# Shaping a minibinder for a Neisseria DUF4376 protein

The target is a DUF4376 domain-containing protein from Neisseria, possibly just one domain of it. Its binding site spans a loop rich in prolines and aromatic residues and the neighboring helical surface.

Target sequence: MEENQALPDRPPTPYHIWDGGQWLLPEAVRETARYWAAAEKWEEIKQKRHANRHGGVFVDSIGKWFHSTEEARQKYTFMRTLTQLPPNLVWSTMDGEIVKFTRELLDELSLKMLTDEQKDFANARQHKKLLGQSPEPWNYDYSGGWMKIYQEES

The 72-residue binder presents two helices and flanking loops.

Starting binder: MKTPKEKLEMFIKSMIFFHNRLFDRLEKAANTSDKKEKKDLLEQAESAFNSIEEIATRYMKKAYSGEDDSDD

The two are predicted to dock like this:
């Protein structure tokens, strides 16, 4: 059941006006609308960057995803301070498998975690630059260029 | 990137624009006997009012909170 509103669809920004047939952006407020929409999109981009930091880390050598939550990161950081890992240490992957957790695995995981994060920060900066150049920031598509995250099958 | 003065100027210009549109469309709606034209003009007036409300609400929230836009 639709809401009882006199206007069709939501406008792309609060600065768009209804002219009886379409949403128009008046020239007098175009710069303001672009600034507003760019600010909104930048918040969304920052949220995507943050979510990706927690979305898992893929370790190429064994083809498995490991958790990258703050709790997991704290454990990896602690383990990196140990001279020697406990013998026969095991760890659960994000798909539920149990793997031997060696110093080599910890080092590879840690490096991948760092490089993934750096790539996503760089991607966010690139999106911010392009967003600032966009004539219609409310339509800016920031979906590209992010490192992959774990996607669990149902 | 925008100074507080520049943000205020953008806000004032937007308010002037949408208030002028609101009043113009309301006046025209009051002066027509055509039901379809009156409905269309009232929809345009409502659109201007909705713009005023949302833009002003956003500006006042930032003014009361003292928040500045930050670049992360």
């Amino acid at each position: 059941m639709e809401e009882n509103q006199a206007l069709p669809d939501r406008p792309p920004t609060p600065y768009h006006i209804w002219d009886g047939g379409q949403w128009l952006l008046p020239e007098a407020v175009r710069e303001t609308a672009r600034y507003w929409a760019a600010a909104e999109k930048w918040e969304e981009i920052k949220q995507k960057r943050h979510a990706n930091r927690h979305g898992g880390v893929f370790v190429d050598s064994i083809g498995k995803w490991f958790h990258s939550t703050e709790e997991a990161r704290q454990k990896y950081t602690f383990m990196r301070t140990l001279t020697q890992l406990p013998p026969n240490l095991v760890w659960s992957t994000m798909d539920g498998e149990i793997v031997k957790f060696t110093r080599e695995l910890l080092d590879e995981l840690s490096l991948k975690m760092l490089t993934d994060e750096q790539k996503d920060f760089a991607n966010a900066r690139q999106h911010k630059k392009l967003l600032g150049q966009s004539p219609e920031p409310w339509n800016y598509d920031y979906s590209g260029g992010w490192m992959k995250i774990y996607q669990e099958e149902s | 990137m925008k100074t507080p003065k520049e943000k205020l100027e953008m806000f004032i210009k937007s308010m002037i624009f949408f208030h002028n549109r609101l009043f113009d469309r309301l006046e025209k709606a009051a002066n027509t006997s055509d039901k379809k034209e009156k409905k269309d003009l009232l929809e345009q007036a409502e659109s201007a009012f909705n713009s005023i409300e949302e833009i002003a609400t956003r500006y006042m929230k930032k003014a009361y909170s003292g928040e500045d836009d930050s670049d992360d």

All structures and binding effects here are computed, and none has been tested experimentally. Each step makes substitutions in the working design, the best binder so far.

## p.Glu43Leu and p.Gln44Glu

In binder helix 2, Glu43 grazes target Ala6, Leu7 and Trp18, while Gln44 rests against target Asp19. Gain, loss or no change from these substitutions?

A large predicted loss. The variant has no reliable pose, so the cause is unclear, and it is dropped.

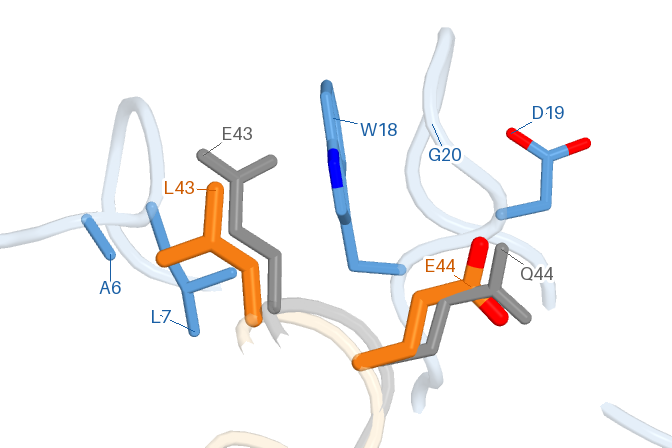
p.Glu43Leu and p.Gln44Glu overlaid on the earlier pose near target Leu7, Trp18 and Asp19, with old side chains gray, new ones orange and target residues blue. Each close-up shows one of several predicted models, with close polar atoms joined by dashes; the description keeps to bonds found in a majority of the models.

## p.Met15Gln and p.Tyr64Lys

Binder Met15 (helix 1) and Tyr64 (helix 2) make no lasting target contact. Is replacing them worth it?

Probably not; predicted binding falls sharply. No convincing complex emerges, perhaps because one or both residues support the binder's own fold.

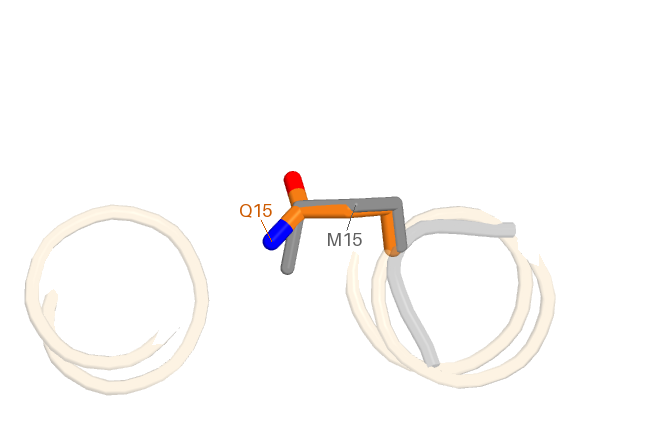
p.Met15Gln overlaid on the earlier pose, with no target residue close enough to draw.

## p.Arg21Leu

Arg21, in binder helix 1, lies against target Ile17 and hydrogen-bonds to the target's Trp18 backbone. Is it true that leucine would leave binding unaffected?

No, predicted binding rises, and this becomes the working design. Leu21 gives up the hydrogen bond but keeps Ile17, while binder Lys7 and Met10 gain contact with target Trp36. A shorter, uncharged residue may suit this greasy spot and let the helix settle.

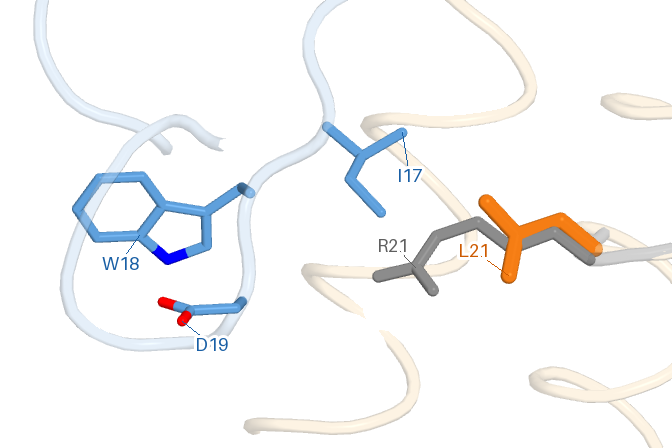
p.Arg21Leu beside target Ile17, Trp18 and Asp19.

## p.Gln44Asp and p.Ser47Phe

Binder Gln44 touches target Asp19, and Ser47, also in helix 2, hydrogen-bonds to the target's Trp18 backbone. Gain, loss or no change?

A large predicted loss, so neither stays. Asp44 loses steady contact, Phe47 only brushes target Leu7 and Trp18, and binder Lys7 and Met10 leave target Trp36. The pair may shift the binder's seating.

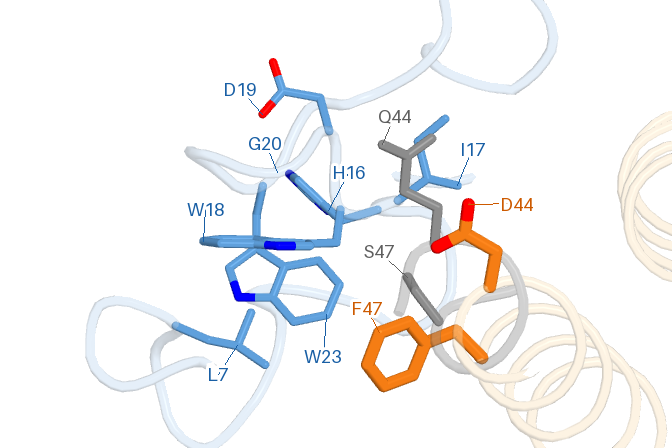
p.Gln44Asp and p.Ser47Phe near target Leu7, Trp18, Asp19 and Trp23.

## p.Arg58Lys and p.Lys62Arg

In binder helix 2, Arg58 touches target Pro14 and forms a salt bridge with target Glu40; Lys62 lies on target Trp36. Is the swap worthwhile?

Probably, yes. A gain is predicted, and both join the working design. Lys58 keeps the salt bridge, while Arg62 stays on Trp36 and adds its own bridge to Glu40. Arginine's flat, charged tip plausibly suits a ring beside an acid, though the substitutions are not tested separately.

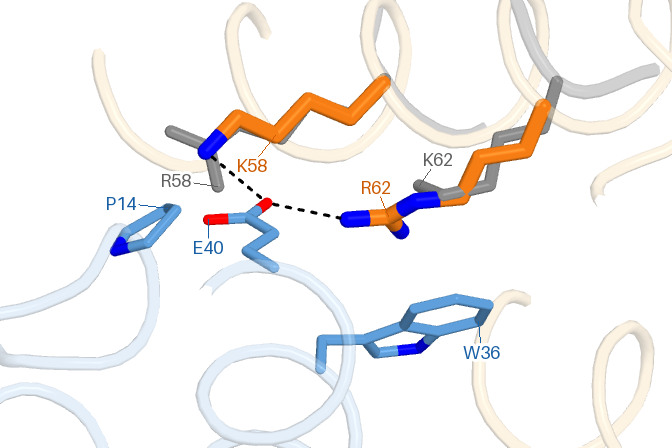
p.Arg58Lys and p.Lys62Arg with target Pro14, Trp36 and Glu40.

## p.Leu21Ile and p.Glu46Gly

Binder Leu21 touches target Ile17; Glu46, in helix 2, has no steady partner. Would binding be unaffected?

Essentially yes, as modeled, so the working design stands. Neither new residue holds a target contact, suggesting that touching Ile17 from position 21 is dispensable.

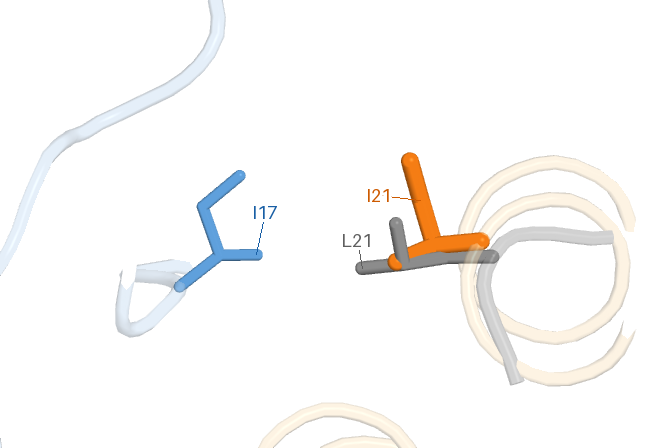
p.Leu21Ile beside target Ile17.

## p.Arg62Ala

Binder Arg62 engages target Trp36 and Glu40. Does alanine bring gain, loss or no change?

A predicted loss, so arginine stays. Ala62 reaches neither partner, and binder Asp71 slips off target Trp42. This lone substitution suggests that position 62 needs length, positive charge or both.

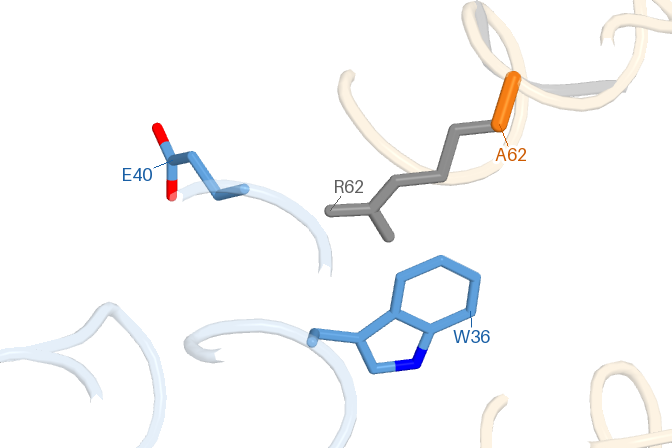
p.Arg62Ala with target Trp36 and Glu40.

## p.Leu21His and p.Gln44Glu

Binder Leu21 meets target Ile17, and Gln44 now touches target Trp18 as well as Asp19. Are these substitutions worth making?

Not for binding; no change is expected. Both new residues keep those contacts. Position 21 apparently need not be strictly hydrophobic, and Glu44 is tolerated here despite the nearby acid.

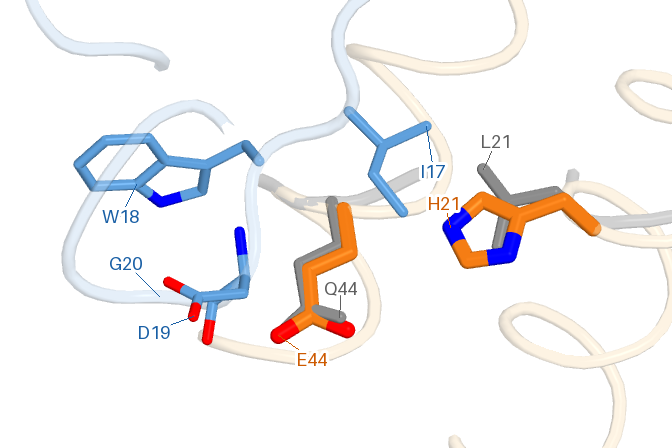
p.Leu21His and p.Gln44Glu near target Ile17, Trp18 and Asp19.

## p.Ser14Ala and p.Glu43His

Ser14, in binder helix 1, skims target Tyr15, Val29 and Thr32; Glu43 skims target Trp18. Is it true that binding would be unaffected?

Yes, the prediction is about level, and neither is kept. Ala14 settles against target Tyr15 and His43 against target Leu7, contacts perhaps too modest to matter.

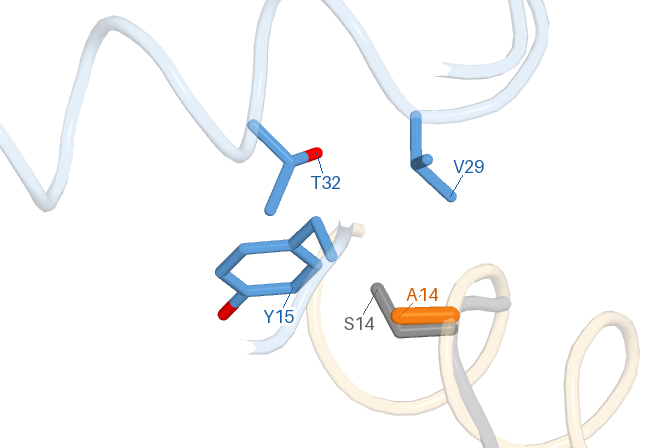
p.Ser14Ala among target Tyr15, Val29 and Thr32.

## p.Ser14Trp and p.Asp72Pro

Binder Ser14 sits close to target Tyr15, Val29 and Thr32, while the terminal Asp72 grazes target Arg49. Gain, loss or no change?

A large predicted loss, with no dependable pose; the pair is discarded. Tryptophan may overfill a space that accepts serine or alanine, but the proline could contribute too.

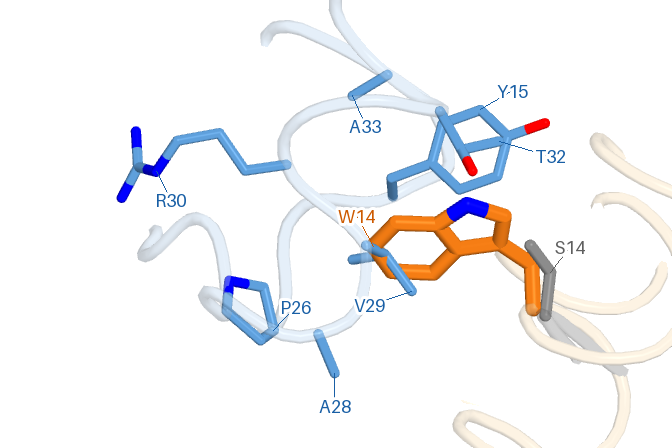
p.Ser14Trp overlaid on the earlier pose near target Tyr15, Val29 and Thr32.

## p.Lys7Arg and p.Glu43Leu

Lys7, in binder helix 1, lies on target Tyr35 and Trp36; Glu43 brushes target Trp18. Worth changing?

Not for binding, which is predicted to hold steady. Arg7 keeps both rings, and Leu43 reaches target Gln5, Ala6 and Leu7. Binder Lys2 loses a backbone hydrogen bond to target Tyr35, possibly offsetting the added packing.

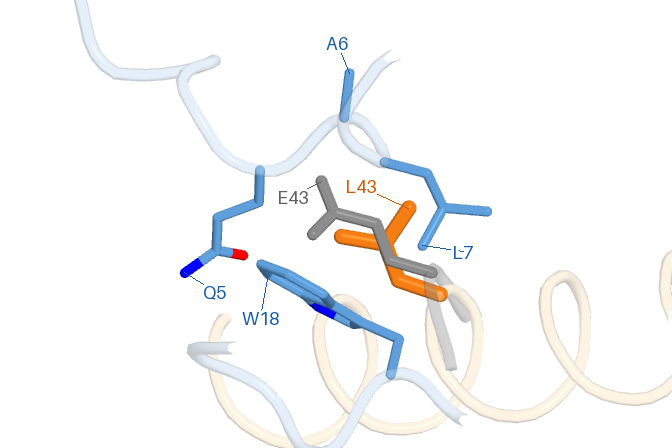
p.Glu43Leu near target Gln5, Ala6, Leu7 and Trp18.

## p.Asp71Glu

In the binder's tail, Asp71 touches target Trp42, makes a backbone hydrogen bond with target Arg49 and pairs with target Lys128. Would glutamate leave binding unaffected?

Yes, essentially, in the model, and Asp71 stays. Glu71 retains only the Lys128 salt bridge, suggesting that the other contacts add little.

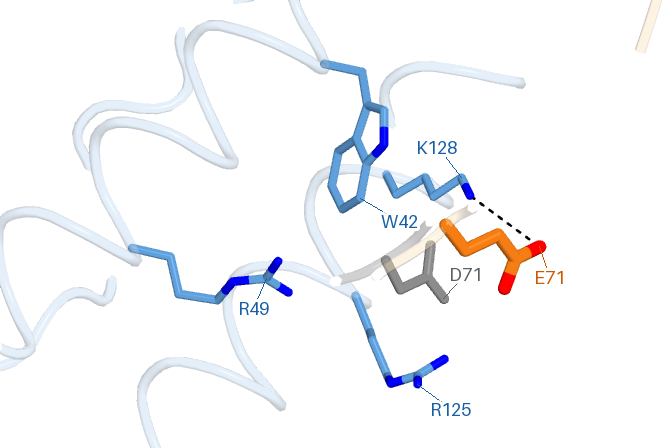
p.Asp71Glu near target Trp42, Arg49 and Lys128.

## p.Gln44Phe and p.Glu54Trp

Binder Gln44 touches target Trp18 and Asp19. Glu54, in helix 2, forms a salt bridge with target Arg10 and lies on target Pro14. Gain, loss or no change?

A predicted loss, so both are dropped. Phe44 adds target Ile17, and Trp54 covers target Thr13, Pro14 and Trp36. However, the salt bridge disappears and binder Lys7 and Met10 lose Trp36, so the added bulk may displace more useful contacts.

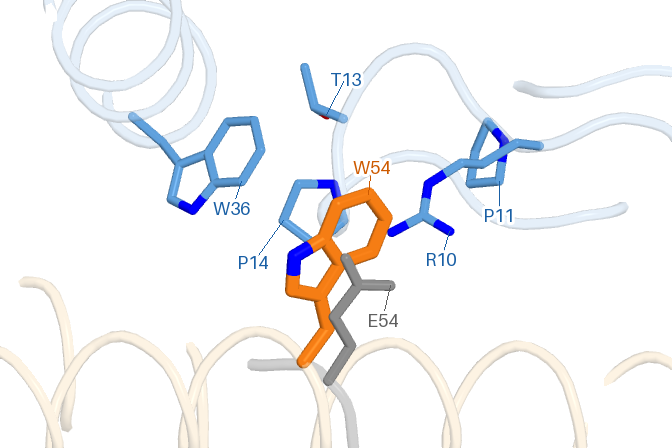
p.Glu54Trp near target Arg10, Thr13, Pro14 and Trp36.

## p.Ser47His

Binder Ser47 now rests against target Trp23. Is histidine worth having?

Not for binding; no change is expected. His47 touches target Trp18 as well as Trp23, so a small ring seems to fit without helping.

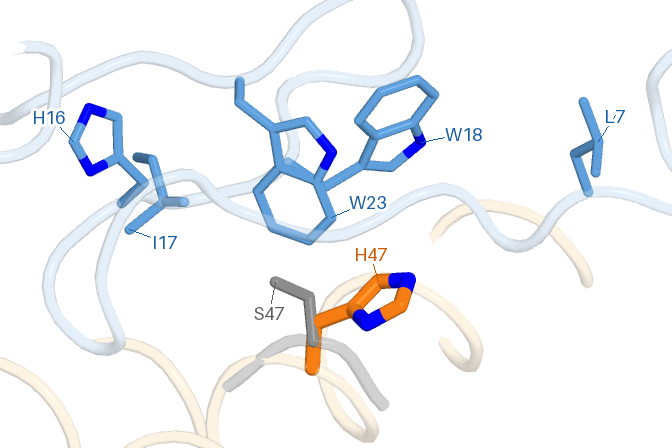
p.Ser47His near target Trp18 and Trp23.

## p.Gln44Arg

Binder Gln44 lies against target Trp18 and Asp19. Is it true that arginine would leave binding unaffected?

Yes, by prediction, so glutamine stays. Arg44 keeps both contacts and hydrogen-bonds to Asp19's backbone, without forming a salt bridge. With glutamate also tolerated, charge seems unimportant here.

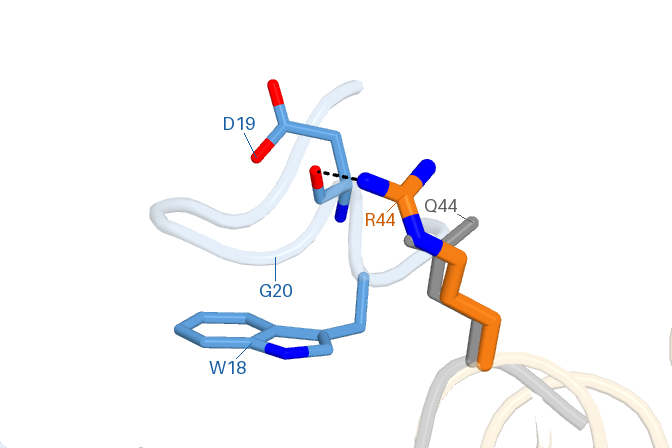
p.Gln44Arg beside target Trp18 and Asp19.

## p.Gln44Met and p.Asp71Ser

Binder Gln44 meets target Trp18 and Asp19, while Asp71 engages target Trp42, Arg49 and Lys128. Gain, loss or no change?

No predicted change, and neither is kept. Met44 preserves both contacts, whereas Ser71 holds none, suggesting that even the tail's salt bridge is optional.

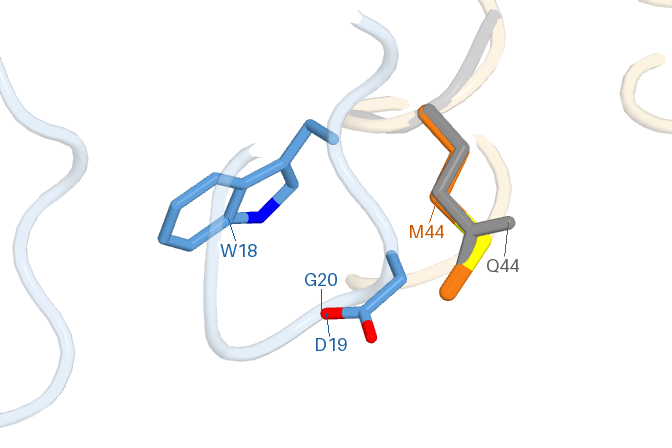
p.Gln44Met beside target Trp18 and Asp19.

## What this target wants

The best design carries p.Arg21Leu, p.Arg58Lys and p.Lys62Arg. Its modeled interface is confident, and its predicted binding is far better than the starting binder's.

Final binder: MKTPKEKLEMFIKSMIFFHNLLFDRLEKAANTSDKKEKKDLLEQAESAFNSIEEIATKYMKRAYSGEDDSDD

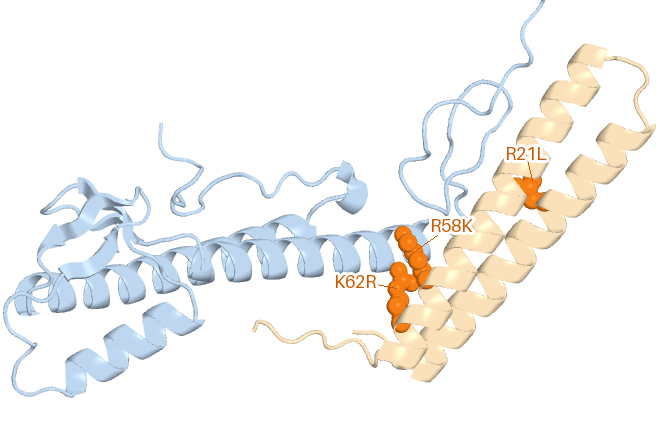
The final complex, with the target pale blue, the binder pale orange and side chains that differ from the start as orange spheres.

The predictions favor long, positive side chains at binder positions 58 and 62, facing target Glu40, with Arg62 also on target Trp36. Binder Lys7 and Met10 cover target Tyr35 and Trp36, and position 7 also accepts arginine. At binder position 21, leucine is favored over arginine, with isoleucine and histidine tolerated.

Binder Phe17, Phe18 and Ile55 supply hydrophobic packing against the target's loop, including Pro14, Tyr15, Ile17 and Val29, and binder Ser51 hydrogen-bonds to Pro14's backbone. These four are never varied, so their importance is inferred from structure alone.

Binder positions 43, 44 and 71 accept varied chemistry in the improved design, and extra contacts alone bring no predicted benefit. Avoid trimming Arg62 to alanine. On the weaker evidence of paired substitutions, the predictions also favor keeping binder position 14 small, retaining Met15, Tyr64 and the Glu54 salt bridge to target Arg10, and avoiding phenylalanine at 44 or 47.